# Editing a minibinder against a YdhG-like protein

How can a helical binder grip a surface where greasy and polar groups lie side by side? This site, on a YdhG-like domain-containing protein from Paenibacillaceae, mixes aromatic rings and a methionine with threonines and positively charged side chains. Covering the nonpolar parts risks burying polar neighbors without a partner.

Target sequence: MAEHNFNQDVTEYIQKIEQEWQVEVCELIRKVIHQSVPDVKEQIKMTTPNYTKNGKVVCTFFAAKTWVTLTIFNAGNLEIPESLHNVSDYPDRMQLKIKKGQALDEYALAKFMELAAKSI

Starting binder, 88 residues: NLKLLKKLFRKLRRYVVRKYRELKSKKSFTEADEKRFARAVQRYIKKLLKKEGVKDEDVEDELKEEFNNLVIQLDEEEAAAAAAAHHQ

Computed backbone of the complex, before any changes:
Amino acid sequence: MAEHNFNQDVTEYIQKIEQEWQVEVCELIRKVIHQSVPDVKEQIKMTTPNYTKNGKVVCTFFAAKTWVTLTIFNAGNLEIPESLHNVSDYPDRMQLKIKKGQALDEYALAKFMELAAKSI
Amino acid sequence: NLKLLKKLFRKLRRYVVRKYRELKSKKSFTEADEKRFARAVQRYIKKLLKKEGVKDEDVEDELKEEFNNLVIQLDEEEAAAAAAAHHQ
Repeated sequence: MAEHNFNQDVTEYIQKIEQEWQVEVCELIRKVIHQSVPDVKEQIKMTTPNYTKNGKVVCTFFAAKTWVTLTIFNAGNLEIPESLHNVSDYPDRMQLKIKKGQALDEYALAKFMELAAKSI
Repeated sequence: NLKLLKKLFRKLRRYVVRKYRELKSKKSFTEADEKRFARAVQRYIKKLLKKEGVKDEDVEDELKEEFNNLVIQLDEEEAAAAAAAHHQ
């Protein structure tokens, strides 16, 4: 079950988020990560949720005051679907900045993350 | 203000790179070292914003996010350098 891989420190990170919409977004992101990368390891690193496979960072997310960021690494050779509005200036990653009321294309995200983690 | 944010990012990057390399030169980088590093950068971010007169919490969050991205980038660069040195 996906919940068997949940790290308590990440659970507590999400529980401390003040705005309910951010809790919902973070829980959705967390679910998509575990569905897309079943063998992922979950921890807190440099104060934020951090996800690794085979010792390499797959993604991180960060709950800011007014947005949630998801950063997916190992993405330099991947086409980014338009529904995943990339805001990163770095060529090796894809970054989403999710604000209140913004829809997240879960299917596109899951497929993208699966592809990014495929070669790790 | 984009010009201000770029200035802050440049200063943050300089501090983070210097501090990261100092800590990595000590042969080990434990969980305690990681927490100490994160706290030092947090203090630097607050000091920097105070010195520049910036009170916008969104700017502070942008700097915290940039810190995390820089550390991941530095870790990847270090791993690549170690692999290249081993494969001569």

All structures and outcomes here are computed predictions, unverified by experiment. Each candidate is made from and compared with the baseline, the best design so far. Edited residues belong to the binder, and their partners are marked as the target's.

## Lys64Leu + Asn68Gln + Gln73Glu

In helix 3, Lys64 rests on target Phe62, Asn68 grazes target Lys45, Met46 and Thr48, and Gln73 skims target Tyr90 and Arg93. What happens when Lys64 turns nonpolar, Asn68 lengthens and Gln73 becomes an acid?

Result: Predicted affinity rises, and this becomes the baseline. Leu64 still meets target Phe62, Gln68 settles against target Thr48, and Glu73 forms a salt bridge with target Arg93. Longer reach and charge pairing may both help.

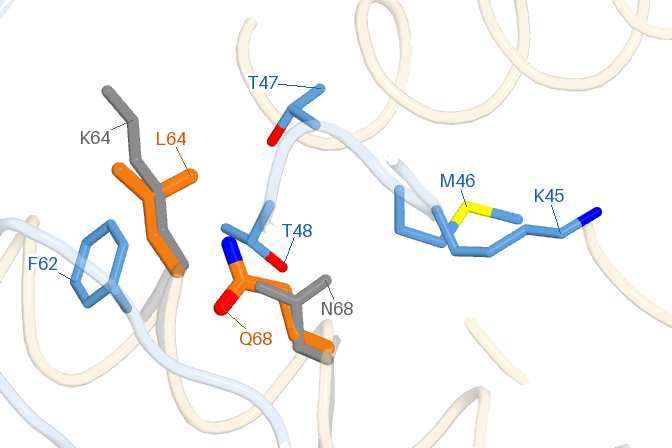
Asn68Gln and Lys64Leu near target Thr48 and Phe62, with old side chains gray, new ones orange and target residues blue. Dashes in these pictures mark polar contacts in a single prediction; only those that persist from model to model count as bonds in the text.

## Gln42Asn + Asp61Met + Glu65Leu

Gln42 in helix 2 brushes target Thr47. In helix 3, Asp61 binds target Lys65 by charge and a backbone hydrogen bond, Glu65 hydrogen-bonds to target Thr69 and Gln95, and both lie against aromatic rings. How do a shorter amide and two nonpolar replacements fare?

Result: The candidate comes out far behind in the prediction. Asn42 has no steady partner. Met61 and Leu65 keep some packing but cannot supply the acids' polar bonds, the likely cost.

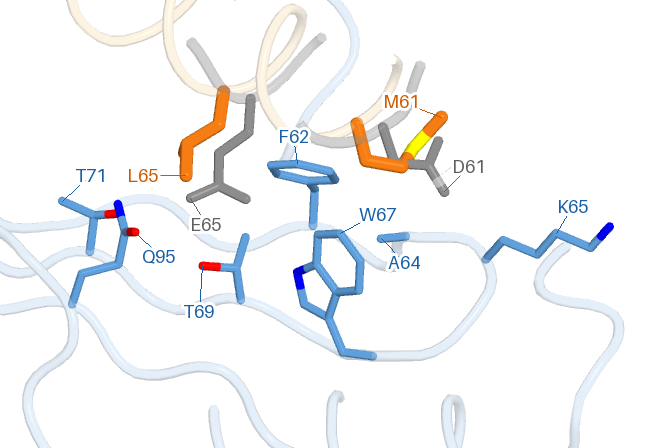
Asp61Met and Glu65Leu beside target Phe62, Lys65, Trp67 and Thr69.

## Phe9Lys + Asn69Ile + Val71Gly

Phe9 in helix 1 has no regular target contact. In helix 3, Asn69 only skirts a patch including target Thr71 and Phe73, while Val71 leans on target Met46. What follows from these three edits?

Result: Predicted affinity increases, and all three enter the baseline. Ile69 covers target Thr71 and Phe73, Gly71 hardly meets target Met46, and Lys9 makes no contact. Binder Glu34 and Gln68 gain hydrogen bonds to the target's Met46 backbone and Thr47, respectively, though some contacts elsewhere lapse. Added nonpolar contact and extra room at this loop could both contribute.

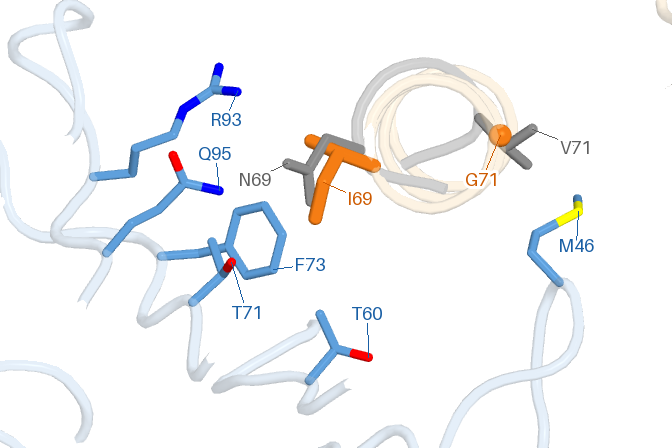
Asn69Ile and Val71Gly near target Met46, Thr71 and Phe73.

## Phe29Tyr + Arg36Glu + Glu52Ala

Phe29 sits in a loop, and Arg36 and Glu52 in helix 2. None steadily touches the target. Does editing them matter?

Result: Predicted affinity is about the same, and the baseline stays. The replacements also lack target contacts, which probably explains the tolerance.

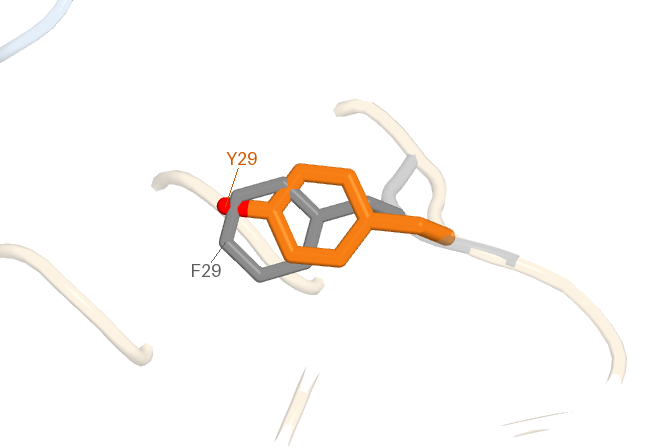
Phe29Tyr, with no target residue close enough to draw.

## Leu2Lys + Ala38Asp + Glu57Asp

Leu2 in helix 1 has no target partner, Ala38 in helix 2 grazes target Thr47, and Glu57 in helix 3 lies along target Lys65. What do two added charges and a shorter acid do?

Result: The predicted effect is negative. Lys2 remains out of contact, Asp38 presses on target Thr47, and Asp57 still reaches target Lys65. These contacts offer no clear explanation.

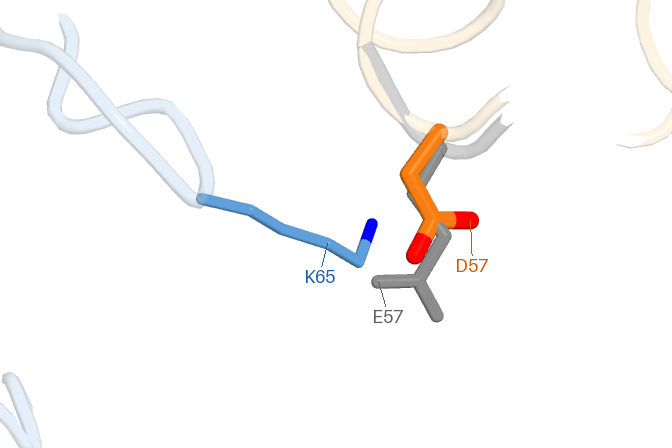
Glu57Asp beside target Lys65.

## Phe37Leu + Gln68Leu + Ile72Thr

Phe37 in helix 2 rests on target Met46. Gln68 hydrogen-bonds to target Thr47 and lies against target Thr48 and Phe62, while Ile72 in helix 3 spans target Val57, Thr60 and Phe73. How does this exchange of polar and nonpolar groups fare?

Result: Predicted affinity falls. Leu37 retains its contact, but Leu68 trades the hydrogen bond for packing on target Met46, and Thr72 reaches only target Val57. Either loss could be responsible.

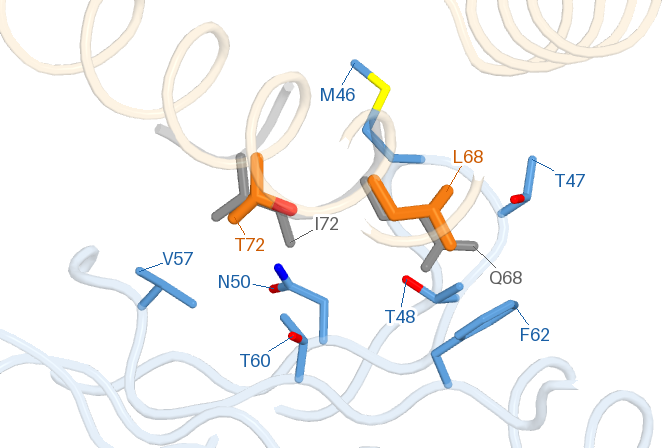
Ile72Thr and Gln68Leu near target Thr47, Val57, Thr60 and Phe62.

## Tyr20Ile + Gln68Trp + Glu73His

Tyr20 in helix 1 brushes target Met46, Gln68 bonds to target Thr47, and Glu73 pairs with target Arg93. What happens with isoleucine at 20 and rings at the other two?

Result: Predicted affinity is much lower. Ile20 loses touch and His73 swaps the salt bridge for contact with target Phe73. Trp68 hydrogen-bonds to target Thr47 and the Met46 backbone, yet binder Glu34 loses its salt bridge to target Lys45. The bulky indole may disturb its neighbors.

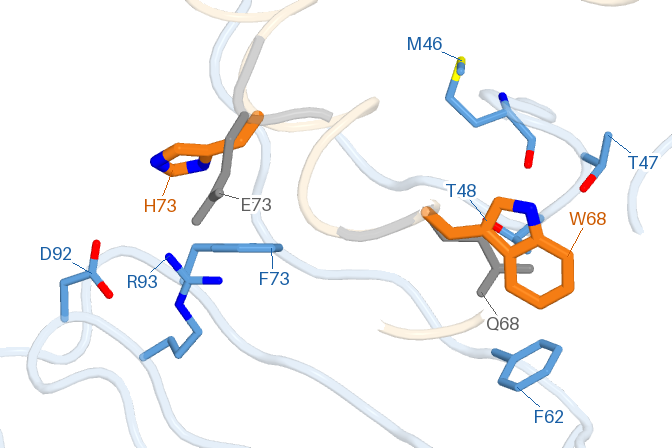
Gln68Trp and Glu73His near target Met46, Thr47, Phe73 and Arg93.

## Glu34Lys + Glu65Lys + Ile69Phe

Glu34 in helix 2 binds target Lys45 and the Met46 backbone, Glu65 hydrogen-bonds to target Trp67 and Thr69, and Ile69 covers target Thr71 and Phe73. What comes of two charge reversals and a larger side chain?

Result: Predicted affinity decreases sharply. Lys34 loses contact, and binder Lys65 hydrogen-bonds to target Gln95 instead. Phe69 keeps its partners and adds target Tyr90, so the likelier cause is placing positive charges against a lysine-rich surface.

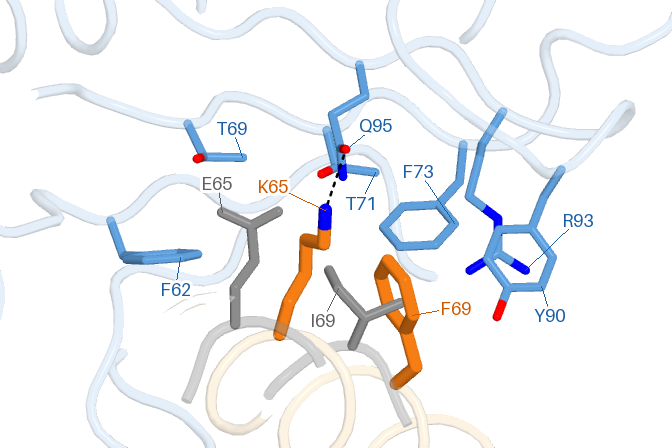
Ile69Phe and Glu65Lys near target Phe62, Thr69, Phe73 and Gln95.

## Glu62Met + Ile72Val + Glu73Leu

Glu62 in helix 3 lies on target Trp67 and pairs with target Lys97, Ile72 spans target Val57, Thr60 and Phe73, and Glu73 pairs with target Arg93. What if both acids turn nonpolar and Ile72 shrinks?

Result: Predicted affinity is essentially unchanged, so the baseline stands. Both salt bridges vanish. Met62 stays on target Trp67, Val72 meets target Met46 and Val57, and Leu73 takes over target Phe73. Either those bridges add little or the new packing compensates.

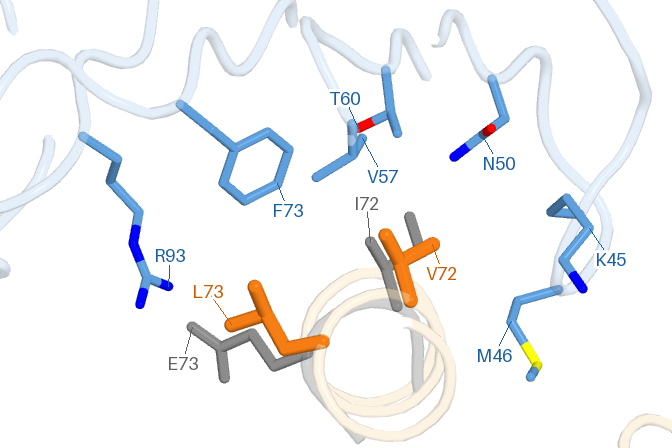
Ile72Val and Glu73Leu near target Val57, Phe73 and Arg93.

## Asp61Val + Ile72Asp + Asp75Tyr

Asp61 bonds to target Lys65, Ile72 covers the patch around target Val57, and Asp75 in helix 3 forms a salt bridge with target Lys45. What happens when two acids go and another appears at 72?

Result: The predicted effect is strongly negative. The binder cannot be placed reliably, so its new contacts are unknown. Losing two charge pairs and bringing an acid to a largely nonpolar patch are plausible causes.

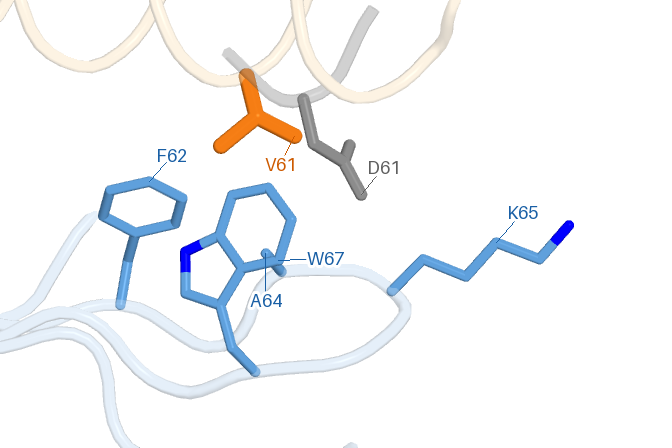
Asp61Val with target Phe62, Ala64, Lys65 and Trp67.

## Phe67Val + Asp75Asn + Glu76Gln

In helix 3, Phe67 rests on target Met46, Asp75 pairs with target Lys45, and Glu76 hydrogen-bonds to the backbone of target Val57. How do a smaller side chain and two neutral amides compare?

Result: This candidate comes out behind in the prediction. Val67 loses target Met46, Asn75 only grazes target Lys45, and Gln76 touches target Val57 without the hydrogen bond. Each loss may contribute.

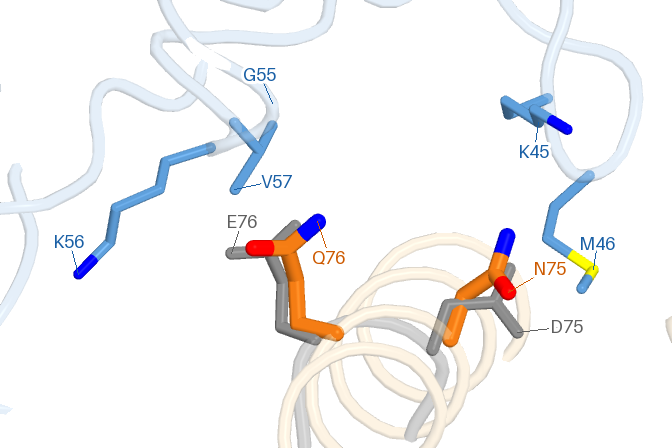
Glu76Gln and Asp75Asn near target Lys45 and Val57.

## Asp58Glu + Phe67Tyr + Ile72Asn

Asp58 in helix 3 hydrogen-bonds to target Thr66 and lies on target Trp67. Phe67 meets target Met46, and Ile72 covers target Val57, Thr60 and Phe73. What do a longer acid, a hydroxyl and an amide bring?

Result: Predicted affinity falls steeply. Glu58 and Tyr67 preserve their contacts, whereas Asn72 gives up its packing for a hydrogen bond to target Asn50. Binder Ile69 also leaves target Phe73. Uncovering that patch is the likeliest cause.

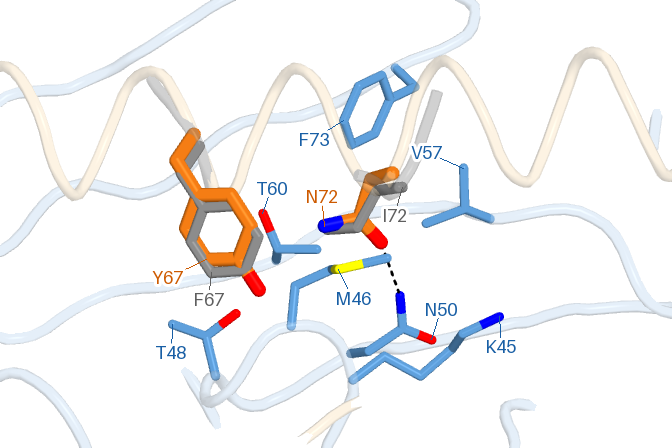
Ile72Asn and Phe67Tyr near target Met46, Asn50, Val57 and Phe73.

## Glu57Asp + Gln68Leu + Asp75Glu

Glu57 touches target Lys65, Gln68 bonds to target Thr47, and Asp75 pairs with target Lys45. What follows when the acids exchange lengths and the amide goes?

Result: Predicted affinity is lower. Asp57 and Glu75 keep their lysine partners. Leu68 meets target Met46 and Phe62 but loses target Thr47 and Thr48, making it the leading suspect.

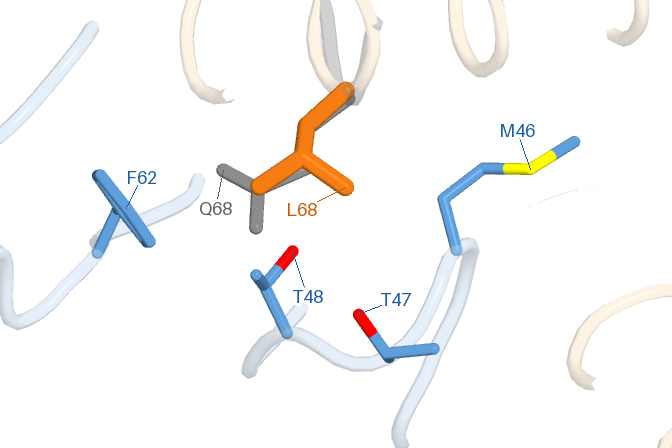
Gln68Leu near target Met46, Thr47, Thr48 and Phe62.

## Lys35Ala + Gln68Leu + Ile72Val

Lys35 in helix 2 has no steady partner, Gln68 bonds to target Thr47, and Ile72 reaches target Val57, Thr60 and Phe73. How do three nonpolar replacements fare?

Result: Predicted affinity decreases. Ala35 makes no contact, Val72 misses target Thr60, and Leu68 packs without a hydrogen bond. Since Val72 also appears in a neutral candidate, suspicion falls on Leu68.

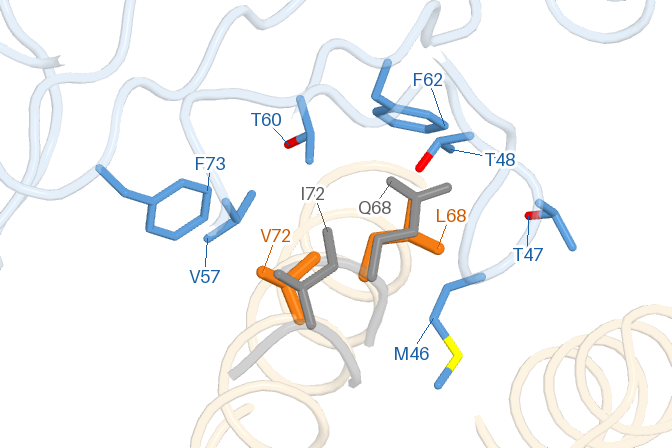
Ile72Val and Gln68Leu near target Thr47, Val57, Thr60 and Phe73.

## Glu57Asp + Gln68Leu + Gly71Ala

Glu57 lies along target Lys65, Gln68 bonds to target Thr47, and Gly71 hardly touches target Met46. What does a methyl group at 71 do alongside the other two edits?

Result: The predicted effect is negative. Asp57 keeps its contact and Leu68 again lacks the hydrogen bond. Ala71 meets target Met46 while binder Phe67 loses it. Crowding is possible, but the other edits could account for the decline.

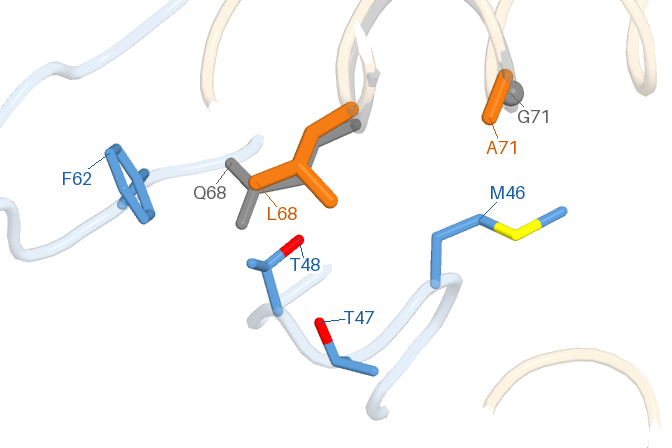
Gln68Leu and Gly71Ala near target Met46 and Thr47.

## Glu57Asn + Glu65Met + Gly71Leu

Glu57 touches target Lys65, Glu65 hydrogen-bonds to target Trp67 and Thr69, and Gly71 skims target Met46. What happens when both acids become neutral and 71 grows?

Result: The prediction puts this candidate far behind. Asn57 keeps its contact, and Met65 packs but loses both hydrogen bonds. Leu71 presses on target Met46, and binder Glu34 loses its salt bridge. Lost polar bonds and crowding probably combine.

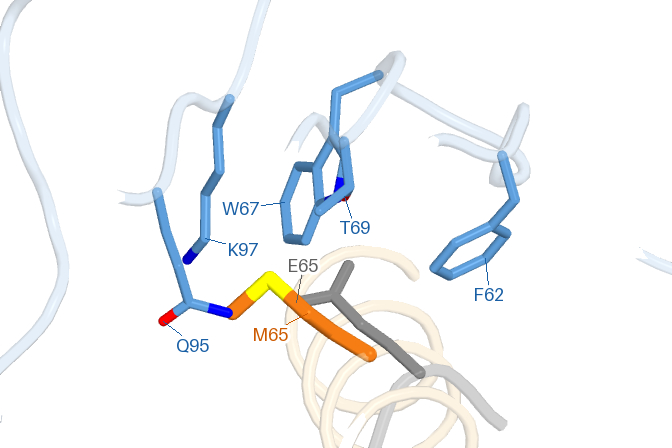
Glu65Met near target Phe62, Trp67 and Thr69.

## What this target wants

The best design carries Lys64Leu + Asn68Gln + Gln73Glu and Phe9Lys + Asn69Ile + Val71Gly. Its predicted affinity is much higher than the starting binder's, and its interface is modelled with confidence.

Final sequence: NLKLLKKLKRKLRRYVVRKYRELKSKKSFTEADEKRFARAVQRYIKKLLKKEGVKDEDVEDELLEEFQILGIELDEEEAAAAAAAHHQ

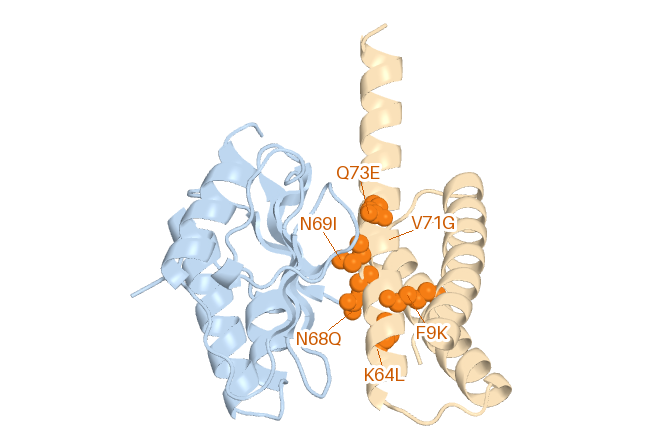
The final complex, with the target pale blue, the binder pale orange and side chains that differ from the start as orange spheres.

Helix 3 carries most of the interface, supported by helix 2. Because edits come in groups, each position's preference is an inference.

The predictions favor acids at binder 61, against target Lys65, and at binder 65, against target Trp67 and Thr69. Every candidate replacing either falls far behind. Binder Glu34 and Asp75 suit target Lys45, while the salt bridges from binder 62 and 73 appear replaceable by nonpolar contact.

They also favor glutamine at binder 68, which both packs and hydrogen-bonds, and branched nonpolar residues at binder 69 and 72 over the patch around target Phe73. Around target Met46, the favored arrangement is phenylalanine at binder 37 and 67 with glycine at 71.

The changes to avoid, in these predictions, are leucine or tryptophan at 68, polar residues at 72, bulk at 71, and removing or reversing the acids at 34, 61 and 65.